The target is maltodextrin glucosidase from Vibrio, possibly a single domain of it.

Target sequence: MPFLFHPQSEDGLSFDGTHLTVTLHIEPIQDISKVVLRHEPDNEQFFVEMSQLEDKGRLQTWQARFPINQDRDVTHYVFKVQTTTAQYWLDARGVTNRIPPKEYHFKFNAEHRPADWVQSQVFYQSS

Starting antibody Fv, with heavy (HC) and light (LC) chains each numbered sequentially: VH: EVQLVESGGSVVQPGRALRLSCAASGITFSDYGMYWVRQAPGKGLEWLGYIKKKSGKAYYADSVKGRFTISRDNSKNTLYLQMNSLRIEDTAVYYCAKRAEYDGDVLYGMDVWGQGTTVTVSS VL: QSVLTQPRSVSGSPGQSVTISCTGTSSFTLKYELISWYQQHPGKAPKFMIYDSDSRASGVPDRFSGSKSGNTASLIISGLQAEDEADYYCSSFPRPYVLVFGGGTQLTVL

This is the structural model for those sequences.
Amino acid sequence: MPFLFHPQSEDGLSFDGTHLTVTLHIEPIQDISKVVLRHEPDNEQFFVEMSQLEDKGRLQTWQARFPINQDRDVTHYVFKVQTTTAQYWLDARGVTNRIPPKEYHFKFNAEHRPADWVQSQVFYQSS
Amino acid sequence: EVQLVESGGSVVQPGRALRLSCAASGITFSDYGMYWVRQAPGKGLEWLGYIKKKSGKAYYADSVKGRFTISRDNSKNTLYLQMNSLRIEDTAVYYCAKRAEYDGDVLYGMDVWGQGTTVTVSS
Amino acid sequence: QSVLTQPRSVSGSPGQSVTISCTGTSSFTLKYELISWYQQHPGKAPKFMIYDSDSRASGVPDRFSGSKSGNTASLIISGLQAEDEADYYCSSFPRPYVLVFGGGTQLTVL
Repeated sequence: MPFLFHPQSEDGLSFDGTHLTVTLHIEPIQDISKVVLRHEPDNEQFFVEMSQLEDKGRLQTWQARFPINQDRDVTHYVFKVQTTTAQYWLDARGVTNRIPPKEYHFKFNAEHRPADWVQSQVFYQSS
Repeated sequence: EVQLVESGGSVVQPGRALRLSCAASGITFSDYGMYWVRQAPGKGLEWLGYIKKKSGKAYYADSVKGRFTISRDNSKNTLYLQMNSLRIEDTAVYYCAKRAEYDGDVLYGMDVWGQGTTVTVSS
Repeated sequence: QSVLTQPRSVSGSPGQSVTISCTGTSSFTLKYELISWYQQHPGKAPKFMIYDSDSRASGVPDRFSGSKSGNTASLIISGLQAEDEADYYCSSFPRPYVLVFGGGTQLTVL
């Protein structure tokens, strides 16, 4: 299994109010044909092609940016790395060669971020 | 063999309503999201909406939001488009299409299309 | 206007190659998008040709291929045949569950 890593801190996950930007670090694999992010704003899947950033470290850095649903749904997402001979998935448990069940997807909630949640909580508590 | 067959297209006056049907065969209909797409005479393809699989929520193009309603009856393998307050610019061939899936992966595409049903709105 | 721009028409001779482009905007770049391509003959429903920018749909001849670089996706038809004369549409998802088609390209085989 190759090493795949998604930082869920600000180094690997950022949101600008309409779009989520995510980062995936991959050990150098020579036969990568495509790297995609699969996201599920509900119970339906969407794919986003990831783009490799200029690599200045021991790991390749891949990034995707995509719009998310802002109607209070939790965004679920996983990563797929396709090689010429195999495919690998990354979910919250780690790397697998099977399509990840939704229970183990990474999760993002635009309305429940630490800073925004605190501000929104004060506003809504007055009602 | 997967087949989609639209029906219900006719000539109607502006302001009237019309319901289109799309009968699916050769698949477990409830397992797939479905699309409505139209094409005005001499024009390109226009996406109208999408309905999610199972008991699915529907999503609409801004041009028809509030006037058109997409629904499905999974027990009858049938997709519906309810069109209210029809306008002359709604004149088109209306297609239904199935969202593509491969080996559990949902694809960005419509792999099976009906042959279309024609709606003409004229006074 | 669509956020996906295609040339209105392209032409080629039998046996040659043609490329049909699909370009995003500055606010909707195709860099992160997966693009689909459809073929439509007159009076017929569209046919699914390319998905995921570069993968052929089932039953599509290998003379059809797709690619994407930066803000431009391309449908490439090699070994052009008379039956390839049709309209071609690209599509993508600018938001979840919202689909857009390009304006279409009429291919003429001379």

All structures and binding effects here are computed predictions, not measurements.

## HC D105E

What does HC D105E do in CDR-H3? Predicted affinity is essentially unchanged, so the starting design remains the reference. HC D105 only grazes target R38, F47, K80 and I99. The longer glutamate reaches target K80 and forms a salt bridge, but that brings no evident net benefit.

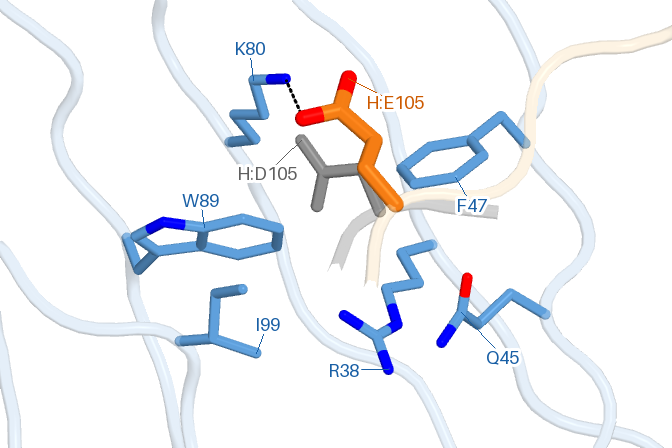
HC D105E near target R38, F47, K80 and I99, with the old side chain in gray, the new one in orange and target residues in blue. These views use one predicted model apiece and draw its polar contacts as dashes; the text follows the consensus of the predictions, so the two can differ.

## HC D105L

How does HC D105L compare? It is predicted to impair binding and is set aside. The variant has no reliable pose from which to read contacts. Since glutamate is tolerated and leucine is not, the position probably favors a negative charge near target R38 and K80.

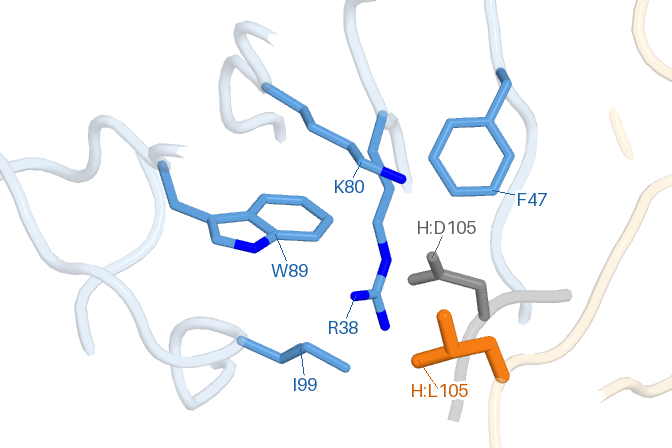
HC D105L laid onto the reference pose, near target R38, F47, K80 and I99.

## HC Y50K and LC Y32D

What follows from pairing HC Y50K in CDR-H2 with LC Y32D in CDR-L1? Predicted affinity falls, and neither is kept. In the reference, HC Y50 packs against target E44 and hydrogen-bonds to it. LC Y32 rests on target S51, A64 and R65 and makes a backbone-to-backbone hydrogen bond with target E49. Replacing both rings with charged groups may sacrifice that packing, but the pose is uncertain and the two effects cannot be separated.

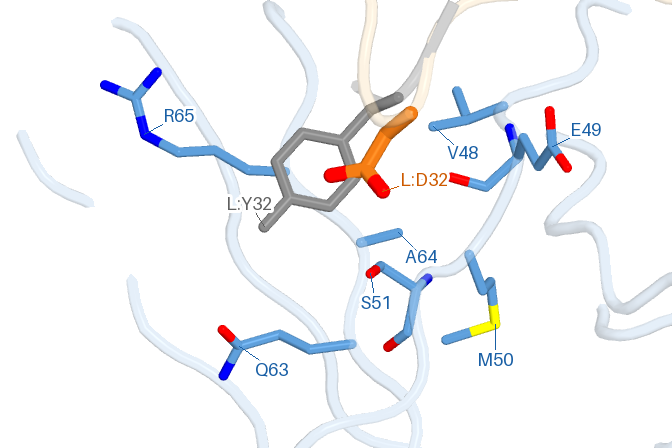
LC Y32D laid onto the reference pose, near target E49, S51, A64 and R65.

## LC L34I

What happens with LC L34I in CDR-L1? The result is a predicted loss, and leucine stays. LC L34 lies against target F47 and E49, whereas the variant cannot be placed with confidence. Isoleucine is just as large and hydrophobic but branches closer to the backbone, which suggests that shape matters here.

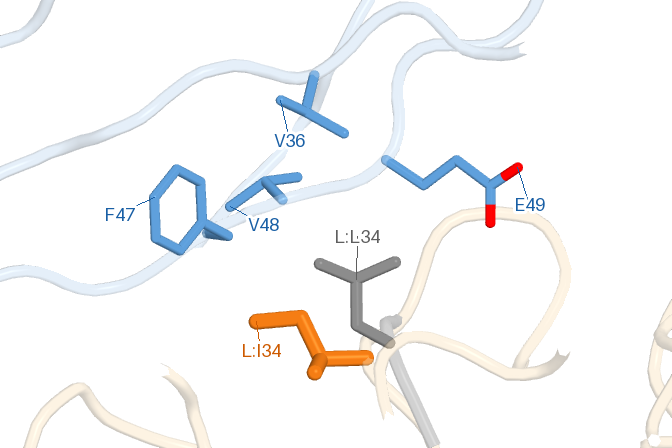
LC L34I laid onto the reference pose, near target F47 and E49.

## HC Y50F and LC L34Y

How does HC Y50F fare together with LC L34Y? The pair is predicted to impair binding and is dropped. Phenylalanine lacks the hydroxyl that lets HC Y50 hydrogen-bond to target E44, and tyrosine may be too bulky for the place of LC L34 beside target F47 and E49. With no dependable pose, either or both could be responsible.

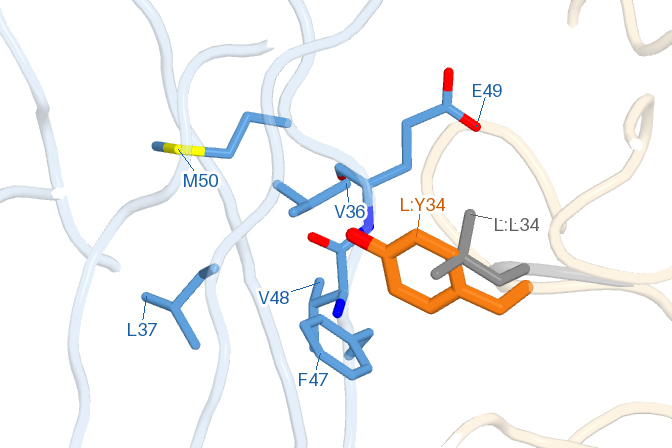
LC L34Y laid onto the reference pose, near target V36, F47 and E49.

## HC Y59M

What is the effect of HC Y59M in CDR-H2? Predicted affinity falls, leaving the reference as it is. HC Y59 hydrogen-bonds to target D42, and methionine has no hydroxyl to offer. Losing that polar group may matter, although the variant's placement is too uncertain to confirm it.

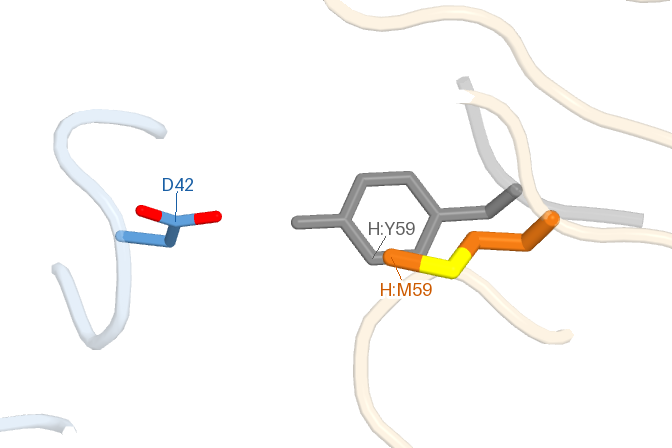
HC Y59M beside target D42.

## LC E33L

What comes of LC E33L in CDR-L1? Predicted affinity rises, and this variant becomes the reference. Both glutamate and leucine only brush target E49, so the contacts do not explain the gain. One possibility is that removing a negative charge near that acidic residue eases repulsion.

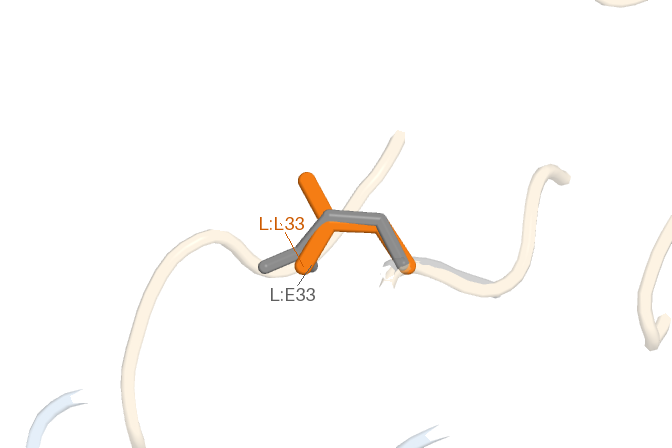
LC E33L, with no target residue close enough to be drawn.

## HC Y59A and LC Y32W

What do HC Y59A and LC Y32W do together? They give a predicted loss and are not carried forward. In the current reference, HC Y59 makes only glancing contact with target D42, while LC Y32 retains its backbone bond to target E49 and its packing on target A64 and R65. Tryptophan may fit that surface poorly, but the variant has no trustworthy pose and the alanine could also contribute.

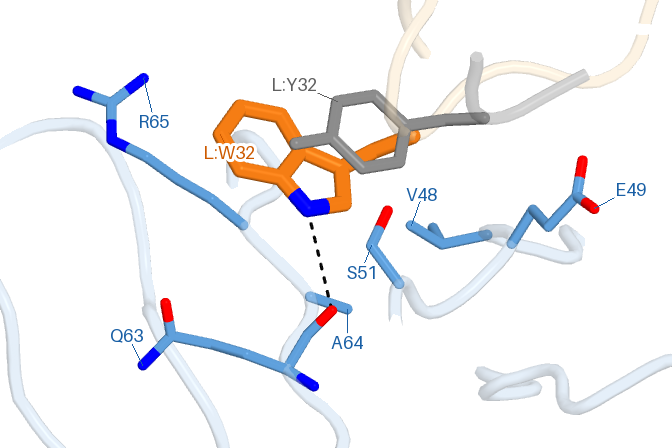
LC Y32W near target E49, S51, A64 and R65.

## HC G33S and HC D103T

What about HC G33S in CDR-H1 with HC D103T in CDR-H3? The combination is predicted to improve binding, and both mutations enter the reference. Neither original residue has a steady target contact. Now HC S33 hydrogen-bonds to target E44, a natural partner for a small hydroxyl, and HC T103 lightly touches target I99.

Other contacts shift too. HC K52 gains a hydrogen bond to the backbone of target D42, and HC V106 packs on target F47. Meanwhile HC K53 loses its contacts with target E44, LC Y97 loses its hydrogen bond to target D42, and HC E101 comes close to the like-charged target E44. The serine's bond is a plausible contributor, but neither mutation is tested alone.

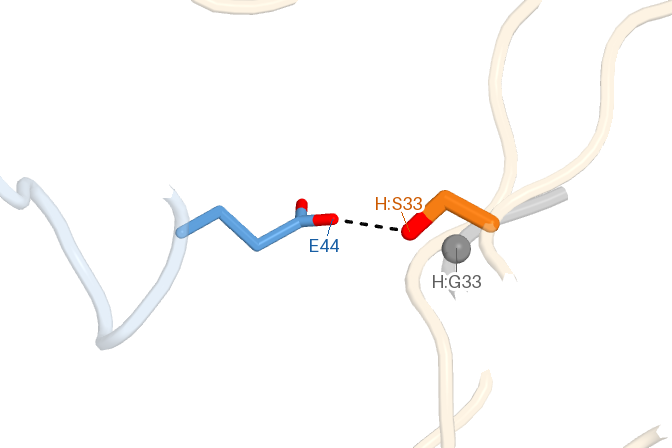
HC G33S beside target E44.

## LC Y97K

How does LC Y97K in CDR-L3 affect the design? Predicted affinity falls, so tyrosine is retained. LC Y97 hydrogen-bonds to the backbone of target P41 and packs against target E44 and F46. Lysine instead lies against target D42 and forms a salt bridge with it. The pose shifts, costing the HC S33 bond and HC Y50 packing at target E44, along with HC K52 packing at target D42. The new ion pair apparently cannot replace a ring that helps seat the antibody.

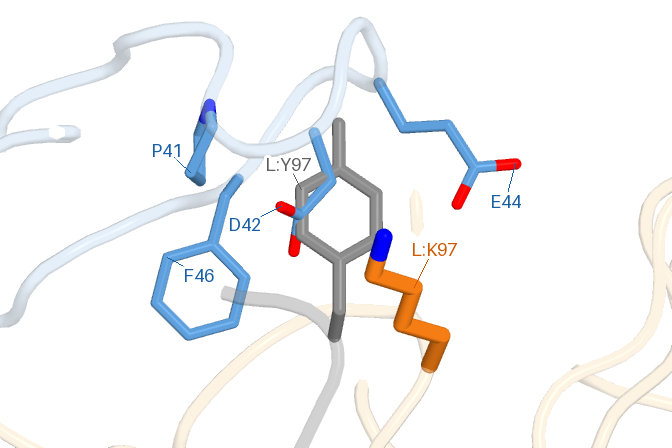
LC Y97K near target P41, D42, E44 and F46.

## LC Y32L

What does LC Y32L do on its own? It brings a large predicted loss and is discarded. No convincing pose emerges. Leucine could in principle keep the backbone bond to target E49, so the likelier problem is losing tyrosine's fit against target A64 and R65. The paired variants carrying aspartate or tryptophan here are consistent with a specific preference for tyrosine.

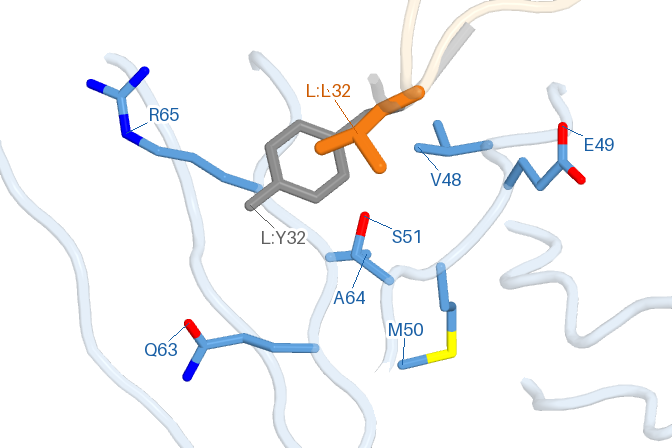
LC Y32L near target E49, S51, A64 and R65.

## LC L34R

What is the outcome of LC L34R? Predicted affinity falls sharply, and the reference stands. Leucine packs against target F47 and E49. Arginine keeps the F47 contact, loses the E49 packing and puts a positive charge near target K34. Repulsion probably adds to a poor fit, since uncharged isoleucine also gives a predicted loss here.

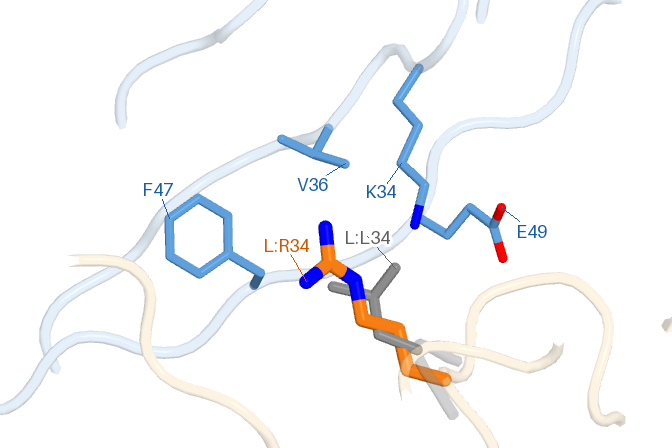
LC L34R near target K34, V36, F47 and E49.

## HC V106F

What does HC V106F do in CDR-H3? It leaves predicted affinity about level and is not adopted. Valine packs on target F47, whereas phenylalanine finds no lasting target contact. The valine's contact therefore seems dispensable, and the added bulk offers no advantage.

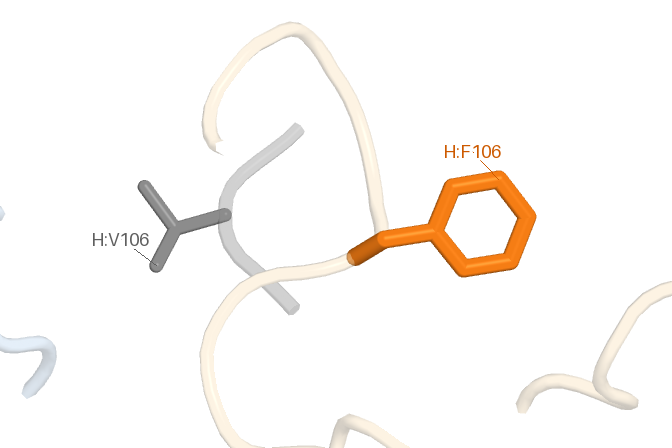
HC V106F with the old binder laid onto the new pose and no target residue close enough to be drawn.

## HC K52R

How does HC K52R in CDR-H2 turn out? This mutation is predicted to impair binding, so lysine remains. Both residues pack on target D42, form a salt bridge with it and hydrogen-bond to its backbone. These matching contacts do not account for the loss, though arginine's broader charged group may be harder to accommodate.

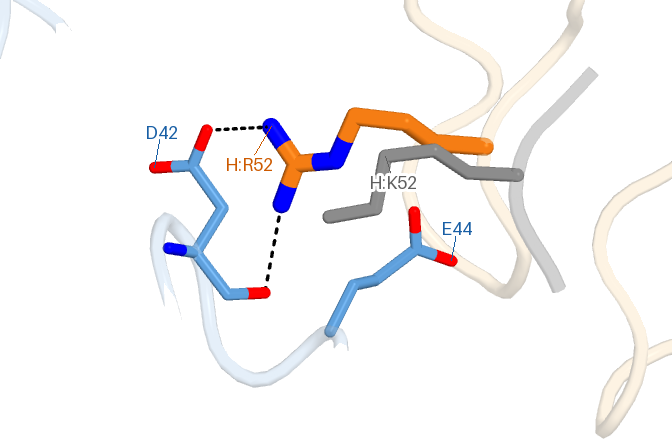
HC K52R near target D42 and E44.

## HC Y59T

What results from HC Y59T? There is no appreciable change in predicted affinity, and the reference keeps tyrosine. Its faint contact with target D42 disappears. HC K52 also loses its bond to the backbone of target D42, while HC E101 is no longer close to target E44, and these changes may offset each other. The ring seems unnecessary in this reference. The earlier predicted loss with methionine could reflect its lack of a hydroxyl, or the fact that HC Y59 still bonded to target D42 in the starting design.

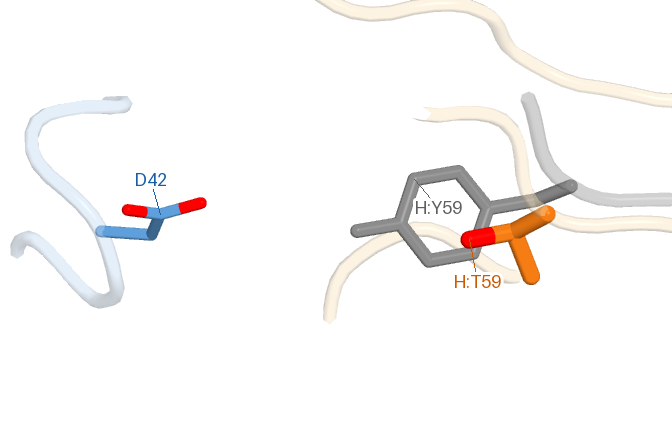
HC Y59T beside target D42.

## HC Y108D

What happens with HC Y108D in CDR-H3? It yields a predicted gain and becomes the reference. Tyrosine packs on target F46 and F47 and hydrogen-bonds to the F47 backbone, while aspartate only skims those residues. Elsewhere, HC D105 gains a salt bridge with target R38, HC E101 is no longer near target E44, and HC K52 loses its packing on target D42. The benefit thus appears indirect: the smaller residue may let the loop settle where its charges are better matched.

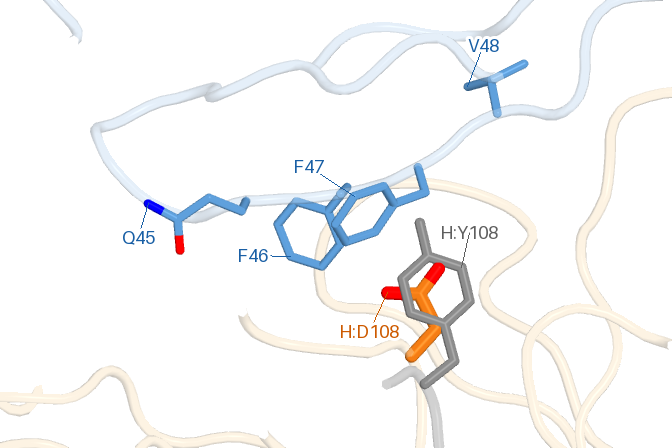
HC Y108D near target Q45, F46, F47 and V48.

## The resulting design

The best design overall carries HC G33S, HC D103T, HC Y108D and LC E33L. It has a confidently modelled interface and a large predicted gain over the start.

Its sequences are: VH: EVQLVESGGSVVQPGRALRLSCAASGITFSDYSMYWVRQAPGKGLEWLGYIKKKSGKAYYADSVKGRFTISRDNSKNTLYLQMNSLRIEDTAVYYCAKRAEYTGDVLDGMDVWGQGTTVTVSS VL: QSVLTQPRSVSGSPGQSVTISCTGTSSFTLKYLLISWYQQHPGKAPKFMIYDSDSRASGVPDRFSGSKSGNTASLIISGLQAEDEADYYCSSFPRPYVLVFGGGTQLTVL

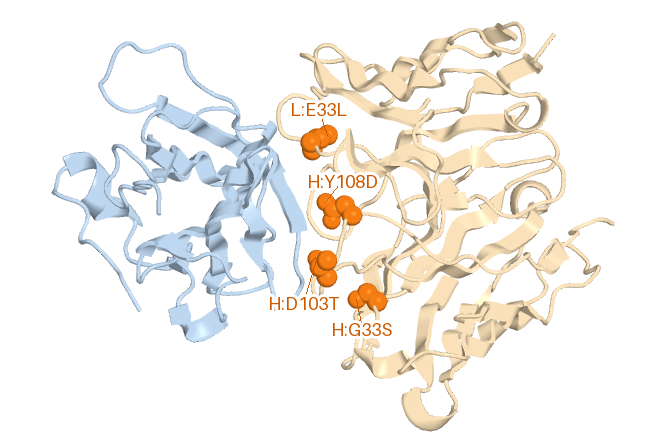
The whole final complex, with the target in pale blue, the binder in pale orange and side chains that differ from the start as orange spheres.

## What this target wants

The predictions favor hydroxyls and positive charges around the target's acidic D42 and E44 loop. HC S33 and HC Y50 hydrogen-bond to target E44, and HC R99 forms a salt bridge with it. HC K52 pairs with target D42 and is preferred over arginine.

On the neighboring target surface, they favor closely fitted rings and hydrophobic side chains: LC Y97 against target E44 and F46, LC L34 against target F47 and E49, and LC Y32 against target A64 and R65. Single substitutions at each give predicted losses, largest for LC Y32L and LC L34R. Further salt bridges, not probed by mutation, join LC D54 to target K34 and LC K68 to target E49.

The predictions also favor an acid at HC 105 near target R38 and K80, leucine over glutamate at LC 33, and aspartate over tyrosine at HC 108. HC 59 and HC 106 allow some variation. The changes to avoid are placing positive charge near target K34, making HC 105 hydrophobic, and trading a well-seated side chain for a new salt bridge or a merely similar residue.